Client: The target is an inorganic pyrophosphatase from the Terrabacteria group: MRALVEIPKGSRNKYEFDEETKEIEFDRRLFGAVSFPTDYGFVRDTRTEEGDPLDILVCVAEPTFPGCIVPVKVIALLKMRADDGRDDKVVGVPAGDPAWNKIDEIDELPGDLKDEIAHFFAVYTDLEGEEVEIDGWGSSDEALELIEDCRQRYKEG

The starting nanobody, numbered sequentially, is: QVQLVESGGGLVQAGGSLRLSCAASESTLNAKRNGWFRQAPGPEREFVATILWRDGRTYYRNSVKGRFTISRDNAKNTVYLQMNNMKPEDTAVYYCAASRRRSRSLGRRADYWGQGTQVTVSS

Computed backbone of the complex, before any changes:
């Protein structure tokens, strides 16, 4: 599958793709002294029940850029809740990158990246007053089921 | 300070209808989204419906699609949730919300929440 990157790894700026204008817009700088641990964006041609594209983290050594399309192999689901309900994120690796493409599941990630991802989402909105709960990790199969559900919803309009 | 006030909650028989209203104390016309959420006994608040400010697009939780309709009256600063063919599993405290941000992937935070209104569907 293909991800559109909105926010490159290491960024303290939050960008988002506007479906109506087809442009990447600056939203805000993160309030905390934190930066994104991966590239971040959405899976193309997907729609959640709330009408948004399905979120994805793309593990990279070097950041890409806002608007970059990355072919992705899915490895996990980050299960989390925000004040407005479920907010799960797909996790993937670049399918064409030999440094990453042998990784099949979340526990195979190098170093502390798995824990860094969970920690980032647990704390990144603390100074903005939003509460987030990290419920744990789902398998690559769980993530693929969610992707298929969101692709079907996208096709149905 | 903007306040959101829900009304129209109450008791309804299964199969019946109920209309919730969410009035803003001041203009929230700069909101990017308005929405309805609900919480039954338990830890999770769940999404019910949302309406986008600029183009009026609506999205619904799958379990309510076709039964519930969200709408907005800008002249009255009011958002509505029309609930038809109600089921016992629709029983919950219903909250309205408004967000000034279009942020979909990070911090889908409502900037304003109402206090909630109880909806009970009897069998």
């Amino acid at each position: 599958m293909r991800a559109l990157v909105e926010i490159p790894k290491g960024s303290r700026n939050k960008y988002e793709f506007d479906e109506e204008t087809k442009e990447i817009e600056f939203d805000r700088r993160l309030f905390g002294a934190v930066s994104f641990p991966t590239d971040y964006g959405f899976v193309r041609d997907t729609r959640t029940e709330e009408g948004d594209p399905l979120d994805i983290l793309v593990c990279v050594a070097e950041p890409t850029f806002p608007g970059c399309i990355v072919p992705v192999k899915v490895i996990a689901l980050l299960k989390m809740r925000a004040d407005d309900g479920r907010d799960d994120k797909v996790v993937g690796v670049p399918a064409g990158d030999p440094a990453w493409n042998k990784i099949d599941e979340i526990d195979e990630l190098p170093g502390d990246l798995k824990d860094e991802i969970a920690h980032f989402f647990a704390v990144y909105t603390d100074l903005e007053g939003e509460e987030v709960e990290i419920d744990g990790w789902g398998s690559s199969d769980e993530a693929l089921e969610l992707i298929e559900d969101c692709r079907q919803r996208y096709k149905e309009g | 300070q903007v306040q959101l006030v829900e009304s129209g909650g109450g008791l309804v028989q299964a199969g019946g209808s109920l209309r919730l209203s969410c009035a803003a104390s001041e203009s929230t016309l700069n909101a990017k989204r308005n929405g309805w959420f609900r919480q039954a006994p338990g830890p999770e608040r769940e999404f019910v419906a949302t309406i986008l400010w600029r183009d009026g697009r609506t999205y619904y939780r799958n379990s309510v699609k076709g039964r519930f309709t969200i709408s907005r009256d800008n002249a009255k600063n009011t958002v509505y949730l029309q609930m038809n063919n109600m089921k016992p599993e629709d029983t919950a405290v219903y909250y309205c919300a408004a967000s000034r941000r279009r942020s979909r992937s990070l911090g889908r935070r409502a900037d304003y929440w109402g206090q909630g209104t109880q909806v009970t569907v009897s069998s």

Consultant: All structures and binding changes here come from a computational model, not from measurement.

Client: Should I prioritize R57I/S103K/R108N? Binder R57 forms a salt bridge with target E20, S103 grazes E16, and R108 bridges E50 and D87.

Consultant: No, predicted binding falls sharply, and no reliable pose emerges. Losing two arginines that pair with acidic residues is a plausible cause.

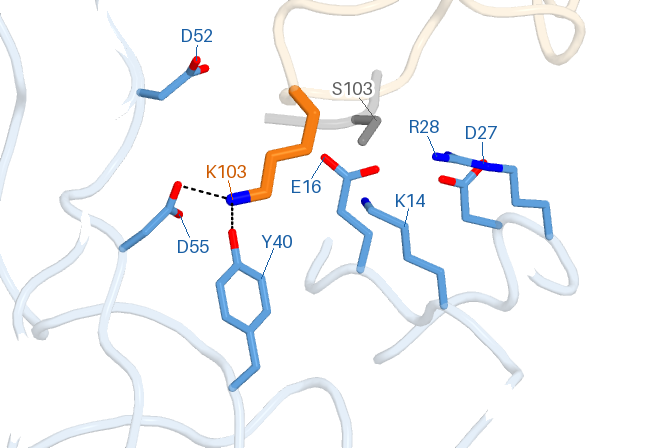
S103K near target E16 and D27, with old side chains gray, new ones orange and target residues blue. Here and below, any dashes link polar atoms that lie close in one sampled model; the description keeps to bonds found in a majority of the models.

Client: Is binding preserved, improved or reduced following T50S/D55K/L106F? In CDR2, T50 brushes target E50 and D55 faces the like-charged E20; in CDR3, L106 nestles against target K14, F36, Y40 and Y124.

Consultant: Greatly reduced, the model predicts, with no dependable pose. Phenylalanine may fit leucine's pocket poorly, though no change is isolated.

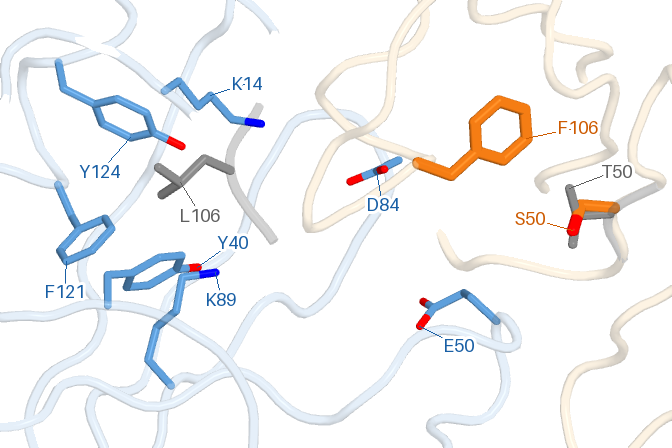
L106F and T50S overlaid on the reference pose, near target Y40, Y124 and E50.

Client: Does Y59I/S105G/L106E make a weaker binder? Y59 lies against target R47, E50 and G51, S105 has a backbone hydrogen bond to Y40, and L106 occupies that pocket.

Consultant: Yes, much weaker in prediction, and its placement is uncertain. Burying a carboxylate among aromatic rings is probably costly.

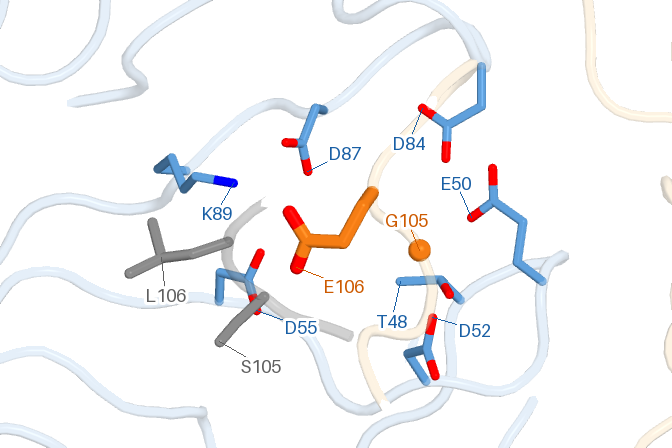
L106E and S105G overlaid on the reference pose, near target D52, D55 and K89.

Client: Is Y59H/R104T/S105I worth making first? Besides those Y59 and S105 contacts, it alters R104, which touches target D52 and pairs with target D55.

Consultant: No, expected binding drops steeply. Without a trustworthy pose, I cannot separate the effects of a smaller ring, a lost charge and a bulkier residue at 105.

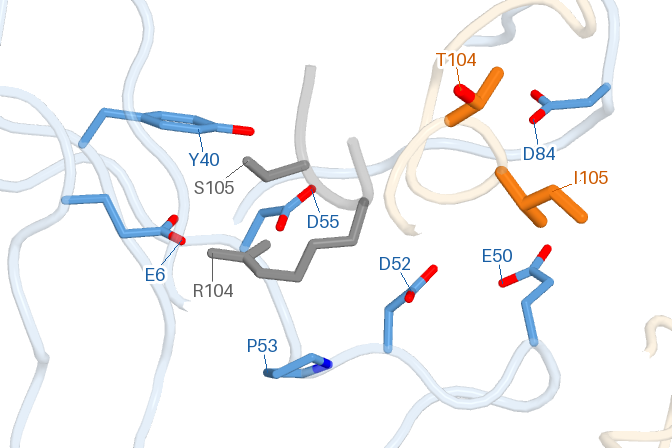
S105I and R104T overlaid on the reference pose, near target Y40, D52 and D55.

Client: What happens with D55N/R101H/R104G? Binder D55 and R101 sit near like charges, target E20 and R28, while R104 has its salt bridge.

Consultant: Predicted binding is heavily reduced, with no settled pose. Any relief of repulsion seems outweighed, perhaps because glycine loosens CDR3.

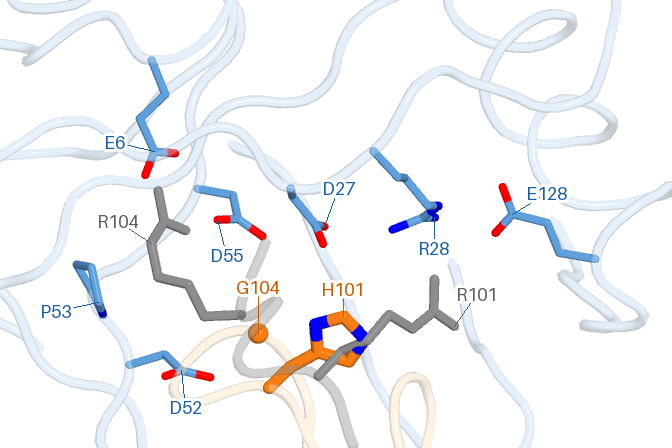
R104G and R101H near target D27, R28, D52 and D55.

Client: Would S103A/S105Y/G107H weaken it? S103 skims target E16, S105 bonds to Y40, and G107 lightly touches Y124 and E130.

Consultant: Yes, it is modelled as far weaker and cannot be placed confidently. Two rings replacing small residues may crowd the loop around L106.

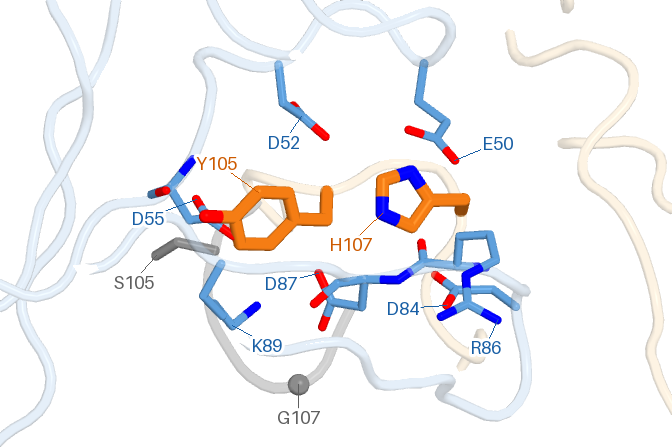
S105Y and G107H overlaid on the reference pose, near target D52, D84 and D87.

Client: Should I prioritize R101H/R104S/A110Y? R101 faces target R28, R104 contacts target D52 and D55, and A110 has no stable partner.

Consultant: Yes, predicted binding rises, and this becomes the reference. H101 sheds the repulsion and brushes target E16 and D27. S104 gives up the salt bridge but hydrogen-bonds to D52 through its backbone. Y110 grazes D84, and binder R109 now packs against D87. Better loop seating may explain the gain, but no single change earns the credit; R101H also appeared in a much poorer mutant.

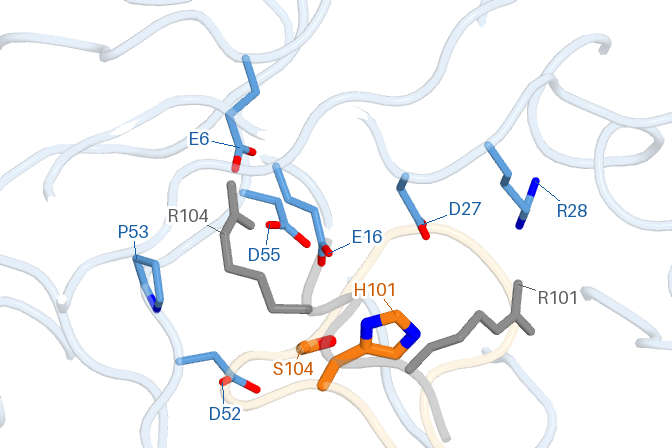
R104S and R101H near target E16, D27, R28 and D52.

Client: From that reference, how does R57K/S104R/S105R affect binding? R57 is near the like-charged target R47, S104 bonds to D52, and S105 skims K14, E16 and D27.

Consultant: The prediction is greatly reduced binding and no credible pose. The starting design accommodated R104, so I suspect crowding from a second arginine beside it, without excluding R57K.

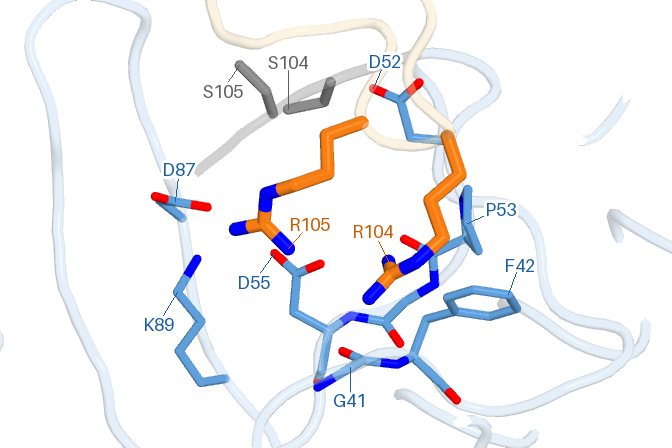
S104R and S105R overlaid on the reference pose, near target F42, D52 and D55.

Client: I wonder whether R102G/S103H/L106R weakens it. R102 pairs with target D18, S103 brushes E16 and D52, and L106's pocket now includes F121.

Consultant: Not weaker, just about equivalent in the model, so the reference stays. G102 loses D18, and H103 only grazes E16. R106 trades F36, F121 and Y124 for salt bridges to target E6 and D55, while still touching Y40. Reaching those acids may offset the lost packing.

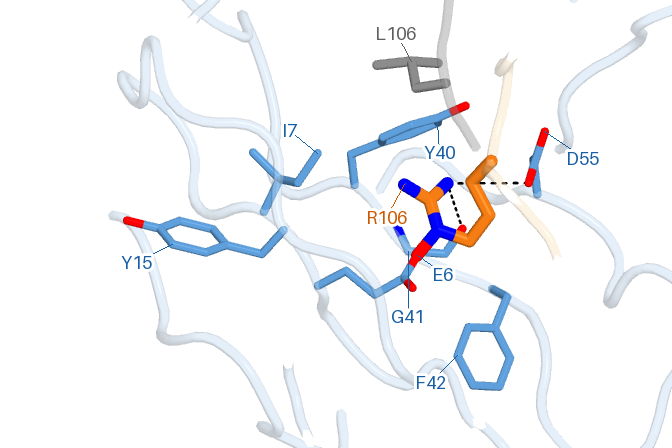
L106R near target E6, Y40, F42 and D55.

Client: Does R33G/R102P/L106I deserve priority? R33, in CDR1, pairs with target D52, R102 pairs with D18, and L106 fills the pocket.

Consultant: No particular reason; predicted binding is essentially unchanged, and the reference stands. Both salt bridges go, while I106 keeps leucine's contacts. Binder S104 gains hydrogen bonds to target K14 and E16, and R109 swaps D84 for D52, which may compensate.

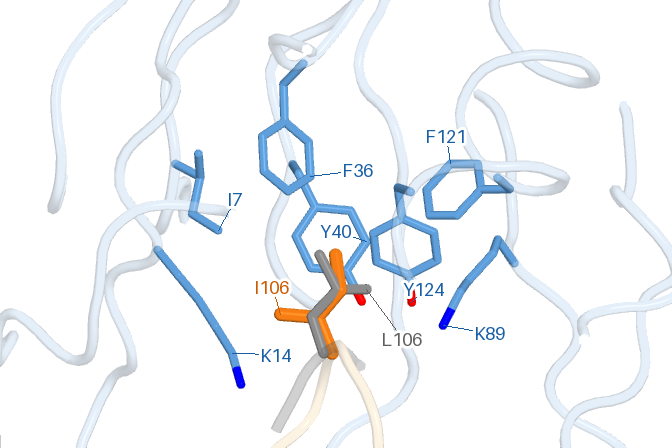
L106I among target K14, F36, Y40, F121 and Y124.

Client: Is binding preserved, improved or reduced with T50Y/R57I/R108N? T50 brushes target E50, R57 neighbors R47, and R108 has a backbone hydrogen bond to E130.

Consultant: Sharply reduced, by prediction. Y50 bonds to target G51 and N108 to K14 and E16, but I57 has no steady contact. Binder R54 also loses its salt bridge to target E20, and framework E44 leaves R81, suggesting an unfavorable shift of the whole binder.

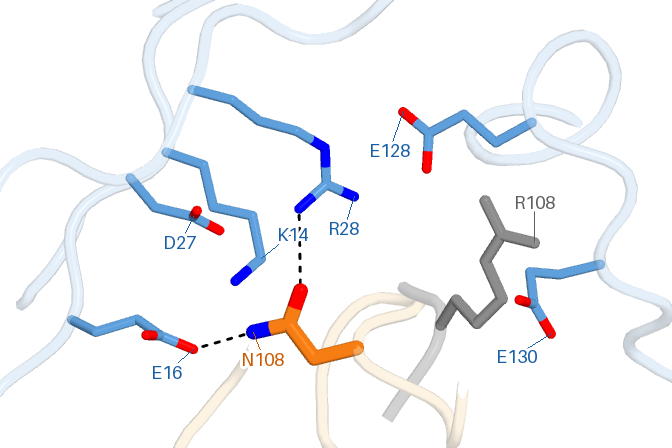
R108N near target K14, E16 and E130.

Client: Is Y59N/R109L/Y110R a weaker binder? Y59 hydrogen-bonds to target R47 and lies on E50 and G51, R109 bridges E50, D84 and D87, and Y110 grazes D84.

Consultant: Yes, far weaker as computed. N59 loses R47, and L109 makes only a backbone bond to D84. R110 pairs with E130 but approaches the like-charged R28. That seems a poor exchange for an arginine engaging a whole acidic cluster.

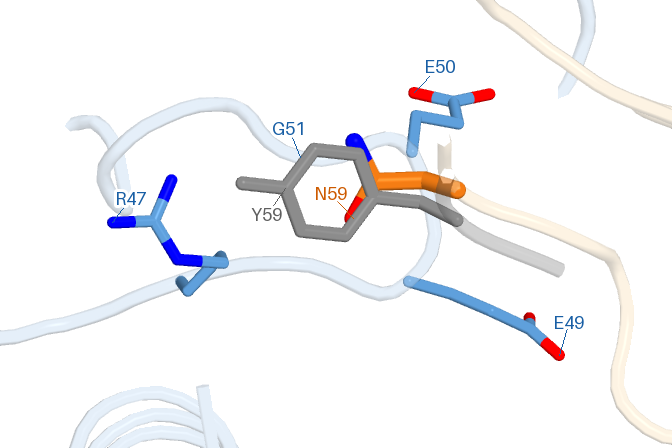
Y59N near target R47, E50 and G51.

Client: Should S105M/R109Y/Y110K be a priority? S105 lightly touches target K14, E16 and D27, R109 holds the acidic cluster, and Y110 brushes D84.

Consultant: No, predicted binding falls. M105 packs against target E6, Y40 and D55, and K110 pairs with E128, though near R28. Y109 scarcely reaches D84; its missing charge probably matters, even with binder R108 picking up target E50.

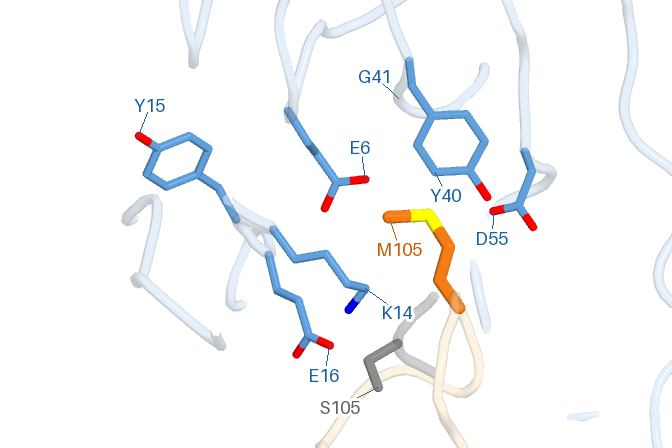
S105M near target E6, Y40 and D55.

Client: Where does Y59A/G107D/R109Y leave binding? Y59 rests on target R47, E50 and G51, G107's backbone bonds to Y124, and R109 pairs with the cluster.

Consultant: Much reduced, according to the model. A59 and Y109 make only glancing contacts. D107 pairs with target K14 and R28 but sits near the acidic E16, D27 and E128. Lost packing, lost salt bridges and repulsion could all contribute.

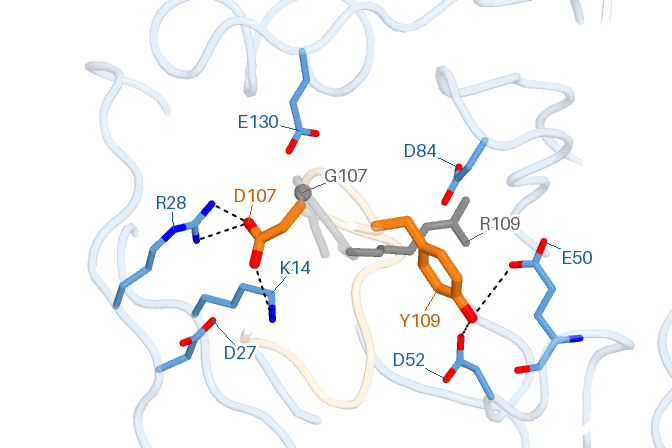
R109Y and G107D near target K14, R28, E50 and D84.

Client: Would R102P/S103Y/L106I weaken the binder? R102 pairs with target D18, S103 grazes E16 and D52, and L106 sits in the pocket.

Consultant: Not weaker; it is predicted to be stronger, and becomes the reference. P102 has no lasting contact and Y103 merely brushes the same residues, while I106 keeps the pocket and adds target I7. Proline may also stiffen the loop. However, R102P/L106I only matched the reference alongside R33G, so keeping R33 or adding Y103 may matter; the contacts don't settle which.

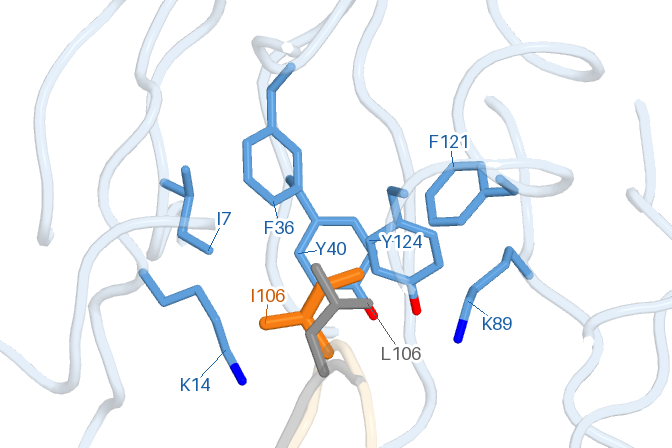
L106I among target I7, F36, Y40, F121 and Y124.

Client: Which design is best overall?

Consultant: That last one, carrying R101H/R102P/S103Y/R104S/L106I/A110Y. It is predicted to bind far better than the start, with moderate confidence in its interface: QVQLVESGGGLVQAGGSLRLSCAASESTLNAKRNGWFRQAPGPEREFVATILWRDGRTYYRNSVKGRFTISRDNAKNTVYLQMNNMKPEDTAVYYCAASRHPYSSIGRRYDYWGQGTQVTVSS

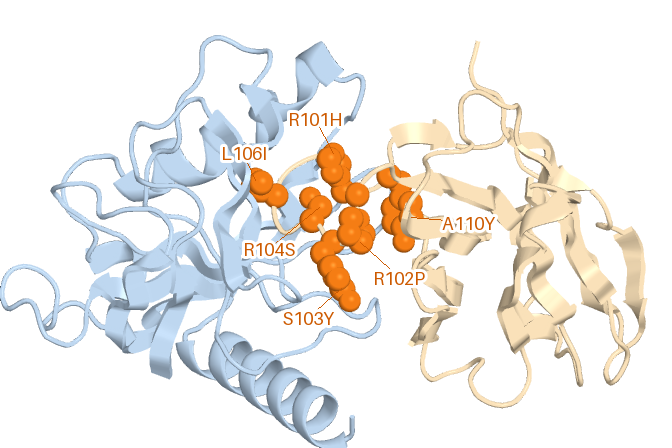
The final complex, target pale blue and binder pale orange, with changed side chains as orange spheres.

Client: What does this target want from a binder?

Consultant: The predictions favor a hydrophobic anchor surrounded by well-placed charges. Binder 106 suits a branched aliphatic side chain against target F36, Y40, F121 and Y124, although arginine is tolerated by reaching nearby acids. They favor arginine at 109 for target E50, D84 and D87, and tyrosine at 59 for R47, E50 and G51. Binder R33 and R54 pair with target D52 and E20, while framework F37, F47 and W113 pack against the loops bearing D84 and E50.

Positive charge is not needed everywhere, since the best design drops arginines at 101, 102 and 104. The predictions favor keeping S105 and G107, small residues that hydrogen-bond through their backbones to target Y40 and Y124. They argue against bulk there, phenylalanine or glutamate at 106, and replacing R57, Y59, R108 or R109. Every mutant combines changes, so each preference remains an inference.